The target is a PadR family transcriptional regulator: MTPTSYVLLGLVRWAPRSTAYELERTIAATVSQMWTIQRSQIYREPPRLVDAGLLRAEVDDDGRQKTRFSITQAGEHALDTWLAQATDEMPQLRDLAILKVFFGAEPEHIARVRLLAHQARLKNYELLREAGGVSQPGPRRAIEAAIAHERTSIRYWSGLARAEGTAQEE

The starting design is a 76-residue minibinder: SIDKLSIEEKLKLIDEAFSKLFPPDKEDAKKAQEELKEYVRNNGGVSIEHFIFMALGILQDFDNEIKKRIIKKLKE

This is the structural model for those sequences.
Amino acid sequence: MTPTSYVLLGLVRWAPRSTAYELERTIAATVSQMWTIQRSQIYREPPRLVDAGLLRAEVDDDGRQKTRFSITQAGEHALDTWLAQATDEMPQLRDLAILKVFFGAEPEHIARVRLLAHQARLKNYELLREAGGVSQPGPRRAIEAAIAHERTSIRYWSGLARAEGTAQEE
Amino acid sequence: SIDKLSIEEKLKLIDEAFSKLFPPDKEDAKKAQEELKEYVRNNGGVSIEHFIFMALGILQDFDNEIKKRIIKKLKE
Repeated sequence: MTPTSYVLLGLVRWAPRSTAYELERTIAATVSQMWTIQRSQIYREPPRLVDAGLLRAEVDDDGRQKTRFSITQAGEHALDTWLAQATDEMPQLRDLAILKVFFGAEPEHIARVRLLAHQARLKNYELLREAGGVSQPGPRRAIEAAIAHERTSIRYWSGLARAEGTAQEE
Repeated sequence: SIDKLSIEEKLKLIDEAFSKLFPPDKEDAKKAQEELKEYVRNNGGVSIEHFIFMALGILQDFDNEIKKRIIKKLKE
């Protein structure tokens, strides 16, 4: 069982009778902002969870032959057990821009590119917060953490972009 | 609130939102509209939050201003 397995259990519990395609769409809009999941994992993992008895599969009778997944009682138990466990796994900083700055790259251009990227990601998170519901505190708390991280990054890269740009104008 | 609407009312709301925002012959919008309607037909009991997240996923290739306008219309 991997984080991808538990994400899929959680999403299927949230939206019963989801297809793998519908799960991919939801992941792209939400979880992919916090956790990288490969598209092949999204399509390969649900059948494995069915074989493990954590999901059940139904084939649509509408002629499209789409497989729809629902969570089993064993799947709900596995998900709840996993959610009850605290984690001491620290996030890894894998920041290519910082790595280049460390080795002496000119910070102005790197900072401008990263500032735009972080601003765009912040706008995506603000969309998610607008869509997030009062009835779902888990997504809300996760989105607020992501927003806080992006605002810190924006402040850092704004400083580097502004300071180097001002010096060059002189 | 959309989460209190019947499946038929949700489908009509989707049609109204897309007709207000796209010309009738825009194929990528028509495809996204039909995907969202298929989702509602098969998952009509989901919360408004999940419905909106699915809509954002289906519209992932649209720019954020278009996504905001669609979300606003769906919440009306």

The site is largely helical. The binder's helix 2 meets target Y21, E22 and R25, helix 3 lies between target W14 and the stretch from L128 to S135, and helix 4 rests on target N124 and L127. Every structure and outcome here reflects how a prediction model sees the interface, and none comes from an experiment. Each trial is compared with the parent, the best design up to that point.

Problem 1. What does H50->M, in the binder's helix 3, do to the design?

Solution. The predicted effect is positive, and this variant becomes the parent. Histidine lies against target W14 and A15, whereas methionine touches W14 and reaches L11. A flexible, nonpolar chain probably suits these hydrophobic neighbours better than a polar ring. Binder E49 also gains hydrogen bonds to the backbone of target V134 to Q136, while binder E35 loses its salt bridge with target R25.

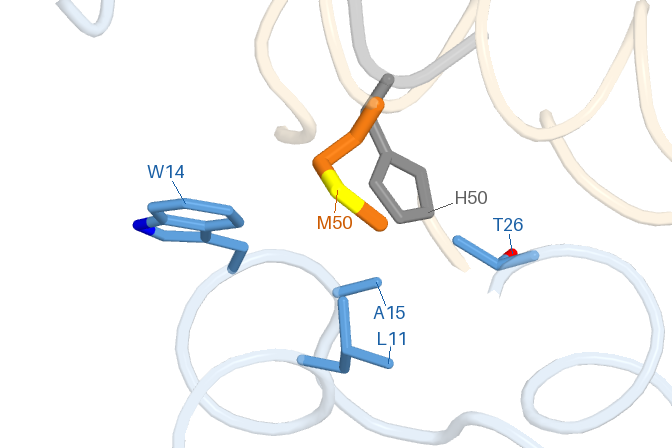
H50->M, with the old side chain gray, the new one orange, and target L11, W14, A15 and T26 blue. Here and below, any dashes link polar atoms that lie close in one sampled model; the discussion ignores those that don't recur across predictions.

Problem 2. How does M50->F fare at the same position?

Solution. The design is less likely to bind, by the model, so M50 stays. Phenylalanine keeps target L11 and W14 and adds A15 and T26, but the backbone of binder G57 loses a hydrogen bond to target R25. The rigid ring may shift how the helix sits, despite touching more of the target.

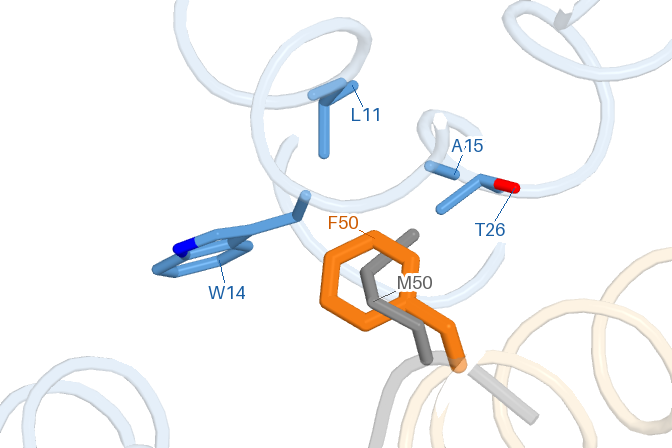
M50->F beside target L11, W14, A15 and T26.

Problem 3. What follows from E49->M, one residue earlier in helix 3?

Solution. By the model, binding becomes more likely, and M49 is carried forward. Glutamate hydrogen-bonds along the target loop from G133 to Q136. Methionine gives up those bonds to lie against target W14, Q136 and P139, and binder L56 gains contact with target L128. Covering nonpolar surface may be worth more here than hydrogen bonds that require a charged group to shed water.

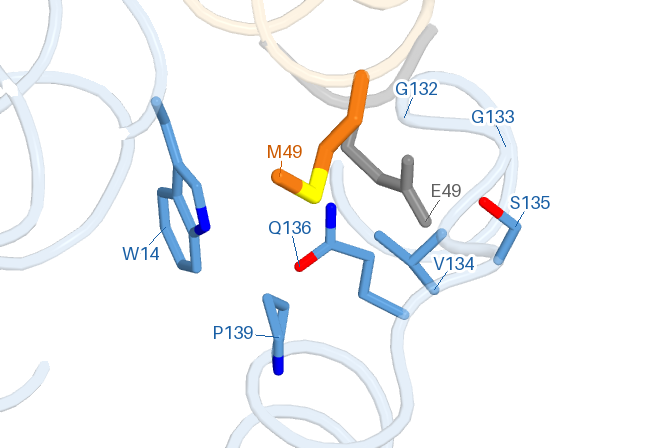
E49->M with target W14, G132 to Q136, and P139.

Problem 4. What is the effect of M50->Q in helix 3?

Solution. The predicted effect is negative, and the parent stands. Both side chains touch target W14, and binder E35 even regains its salt bridge with target R25, so the contacts alone do not explain the decline. Since glutamine is close to methionine in size, its polarity is the likely drawback.

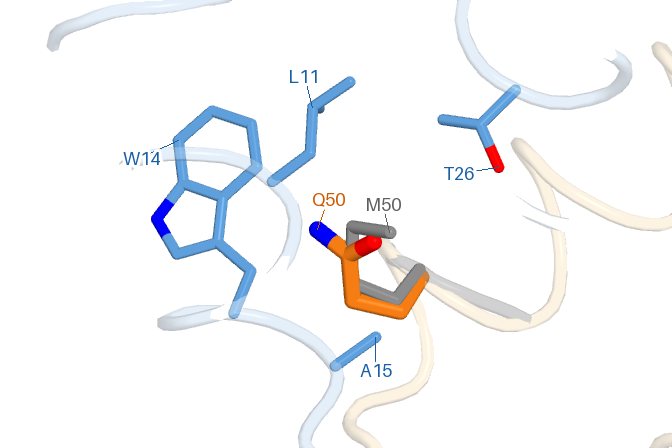
M50->Q near target L11, W14, A15 and T26.

Problem 5. How does the design respond to N43->R, in the loop after helix 2?

Solution. The predicted effect is neutral, so N43 remains. A hydrogen bond to target E22 becomes a salt bridge, and arginine also bonds to the backbone of target R17. However, its charge sits near target R68, and binder V46 leaves target A15. These gains and costs may cancel.

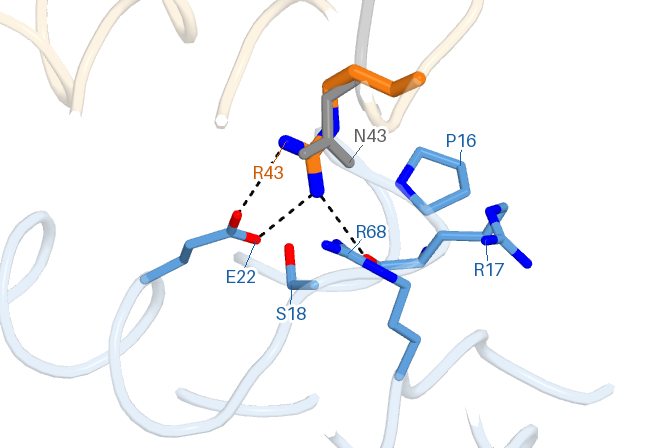
N43->R among target P16, R17, S18, E22 and R68.

Problem 6. What happens with I52->G in helix 3?

Solution. The modelled likelihood of binding is about unchanged, and the parent keeps I52. Isoleucine rests on target A131, which glycine only grazes. Binder L56 now covers A131 and binder M49 reaches target G132, perhaps making up for the missing side chain.

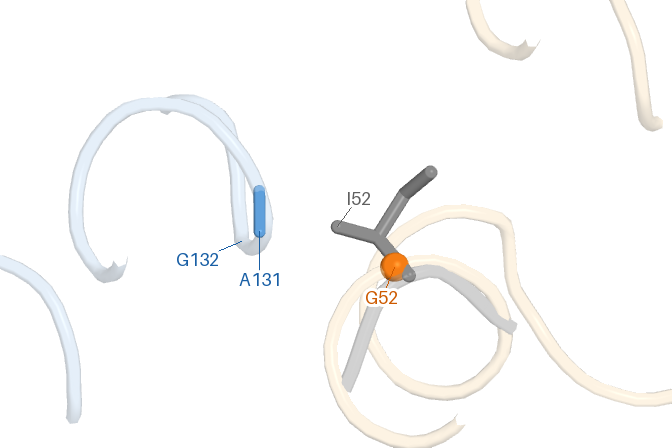
I52->G opposite target A131 and G132.

Problem 7. What comes of K26->N/N43->R/I48->A/M54->Q, two replacements in loops and two in helix 3?

Solution. This variant is more likely to bind, by the model, and all four replacements enter the parent. Binder positions 26 and 48 have no lasting target contact before or after. R43 pairs with target E22 and bonds to the backbone of P16 and R17. Where M54 leans on target E22 and R25, Q54 stays against E22 and hydrogen-bonds to its backbone and to T26. The bridge from binder E35 to target R25 also returns. An amide plausibly suits this polar patch, but no trial isolates Q54, so the credit belongs to the set.

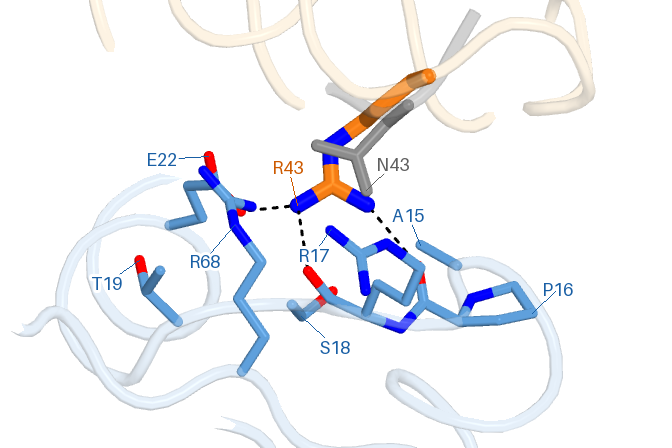
N43->R with target A15 to T19, E22 and R68.

Problem 8. How does G57->N, further along helix 3, turn out?

Solution. The predicted effect is strongly negative, and G57 is retained. Glycine just brushes target R25 and A29, while asparagine presses against R25. Some contacts form elsewhere, but binder E35 loses its hydrogen bond to target Y21, and binder F53 leaves target T26 and P139. This suggests there is little room for a side chain, and adding one displaces the binder.

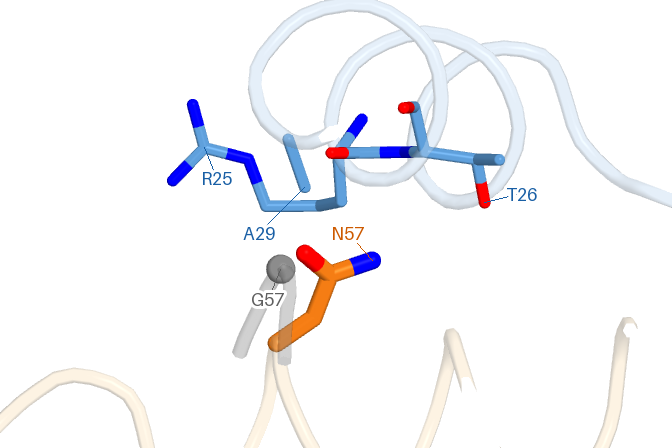
G57->N facing target R25, T26 and A29.

Problem 9. What is the result of Y39->F/K67->H/K68->R, spanning helices 2 and 4?

Solution. Binding is far less likely, by the model, and the set is dropped. In the parent, Y39 lies on target E22, and both lysines lie on target L127. The variant cannot be placed reliably, so its contacts are unknown. Losing the tyrosine hydroxyl or reshaping the side chains over L127 could matter, but the causes cannot be separated.

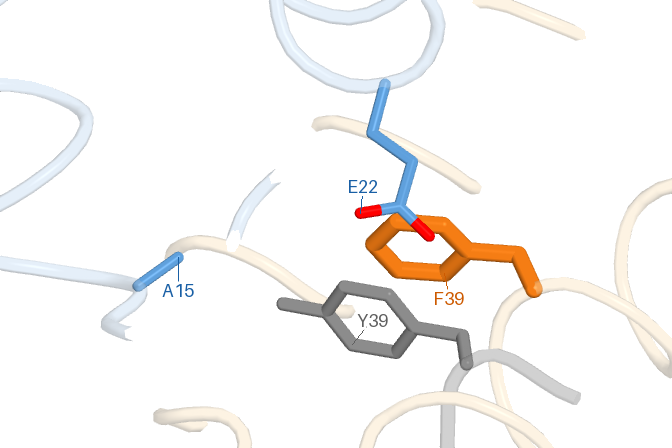
Y39->F with target A15 and E22.

Problem 10. What does M49->E, restoring the starting residue in helix 3, do in the present parent?

Solution. Its predicted effect is negative, so M49 stays. Glutamate rebuilds the hydrogen bonds to target G133 through Q136 but gives up W14, and binder F53 trades target T26 for A131. This agrees with trial 3: in both backgrounds, nonpolar packing seems to serve better than the polar network.

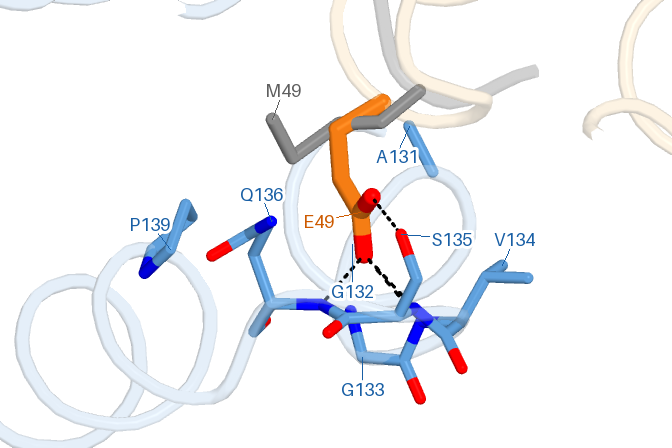
M49->E alongside target A131 to Q136 and P139.

Problem 11. How does M49->R/F53->W/Q60->M/K68->T fare, across helix 3, the next loop and helix 4?

Solution. The model makes this design less likely to bind, and nothing is kept. R49 still touches target W14 but brings a charge to it. W53 gains target W14 and G133 while losing L128. M60 settles onto target R25 and A28, which Q60 only skims, and the shorter T68 nearly loses target L127. Any of these could contribute, as could the lost bridge between binder E35 and target R25.

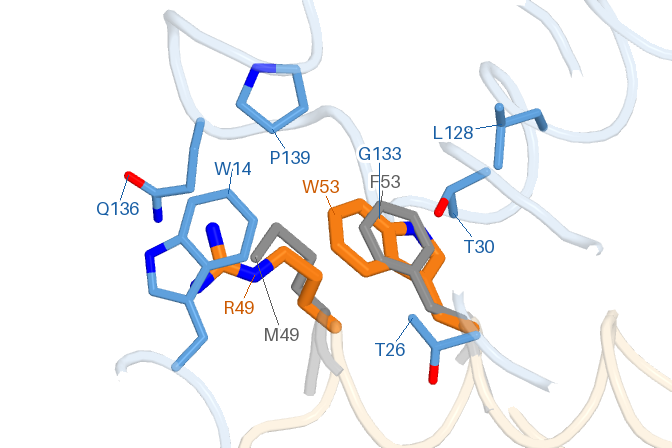
F53->W and M49->R with target W14, T26, T30, L128, G133, Q136 and P139.

Problem 12. What is the effect of L13->K/L21->V/I52->G, two replacements in helix 1 and one in helix 3?

Solution. The predicted effect is positive, and all three are carried forward. Neither helix 1 position has a steady contact with the target, and G52 again hardly reaches target A131. Binder M49 gains target G132 and P139 and binder L56 gains A29, while binder F53 loses T26 and P139. Because I52->G alone is neutral in an earlier parent, helix 1 may act indirectly, but the contacts do not settle the cause.

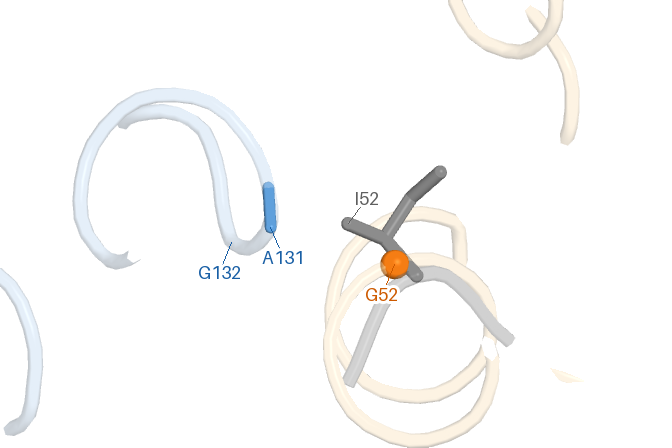
I52->G next to target A131 and G132.

Problem 13. What happens with M50->W in helix 3?

Solution. Predicted binding becomes less likely, and M50 remains. Tryptophan adds target L11 and T26 to the existing W14 contact, while the backbone of binder N42 loses its hydrogen bond to target R17. As with phenylalanine, a bulky ring appears to gain local contact at some cost to the fit nearby.

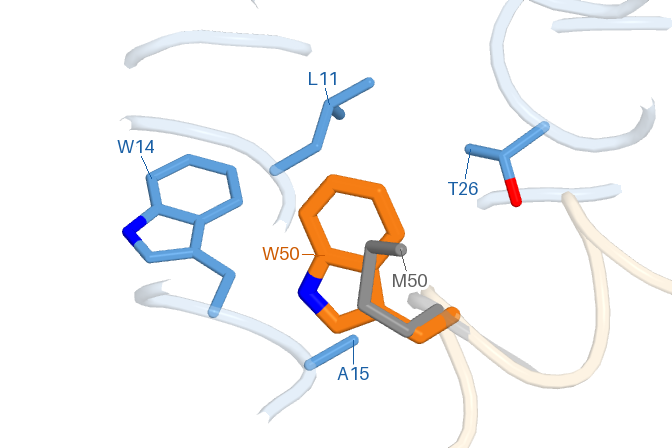
M50->W beside target L11, W14, A15 and T26.

Problem 14. What follows from Q54->Y/I58->E/K67->Y, in helices 3 and 4?

Solution. The predicted effect is negative and large, so the parent stands. There, Q54 hydrogen-bonds to target T26, I58 lightly touches R25, and K67 rests on L127. The model finds no dependable arrangement for the variant. Tyrosine might crowd the space that Q54 occupies, but no single replacement can be blamed.

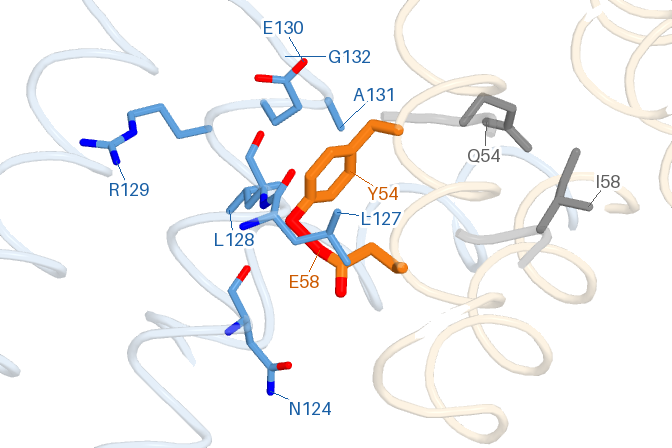
Q54->Y and I58->E, with the variant overlaid on the parent's pose and target N124 and L127 to G132 drawn.

Problem 15. How does the design respond to Y39->T/M50->Y/G52->I/G57->Q, in helices 2 and 3?

Solution. It is much less likely to bind, by the model, and the set is discarded. In the parent, Y39 meets target E22, M50 meets W14, and the glycines sit close to A131 and to R25 and A29. The variant's placement is too uncertain to yield contacts. Earlier trials cast suspicion on a ring at 50 and a side chain at 57, though this trial isolates neither.

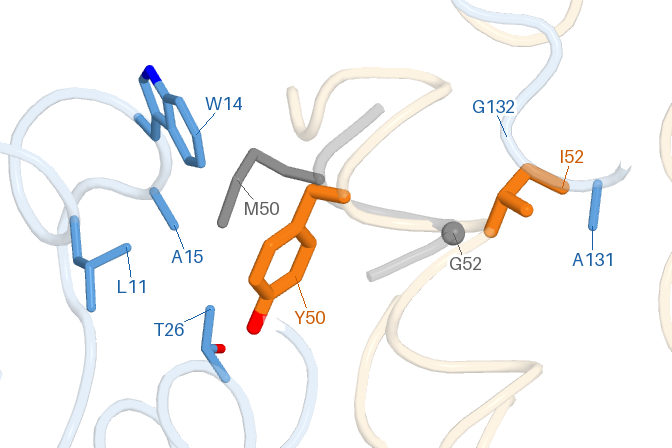
M50->Y and G52->I with target L11, W14, A15, T26, A131 and G132.

The best design comes from trial 12 and is predicted to be far more likely to bind than the start, with a confidently modelled interface: SIDKLSIEEKLKKIDEAFSKVFPPDNEDAKKAQEELKEYVRNRGGVSAMMFGFQALGILQDFDNEIKKRIIKKLKE

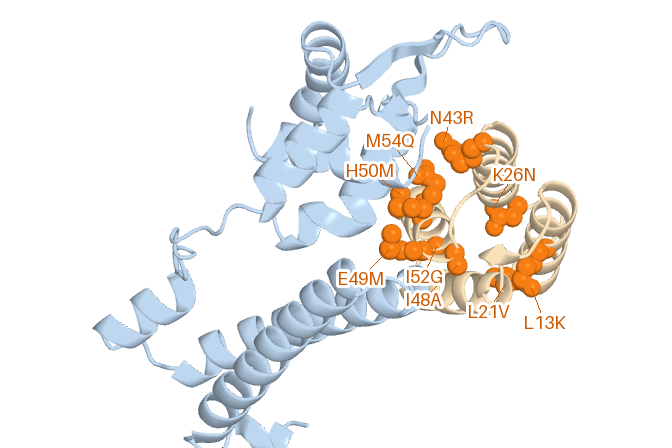
The whole final complex, with the target pale blue, the binder pale orange, and side chains that differ from the start as orange spheres.

Against this target, the predictions favor a binder whose helix 3 offers flexible, nonpolar side chains to target W14. Methionine does better than glutamate at binder position 49, and better than histidine, glutamine, phenylalanine or tryptophan at 50. Binder F53 and L56 extend the packing around target L128. Glycine is strongly favored over asparagine at binder position 57, while 52 can do without a side chain.

Around this core, the favored design has polar partners for polar target residues: binder Q54 with T26, R43 and Y39 with E22, and E35 with Y21. On helix 4, binder N64 bonds to target N124, and K67, K68 and I71 cover target L127. The individual value of these contacts is less certain, although every set that alters binder Y39 or K67 fares far worse.

The predictions argue against rings or polar groups at 50, a negative charge at 49, and added bulk at 57. Extra contacts alone are a poor guide: the salt bridge from binder E35 to target R25 appears in both improved and worsened designs.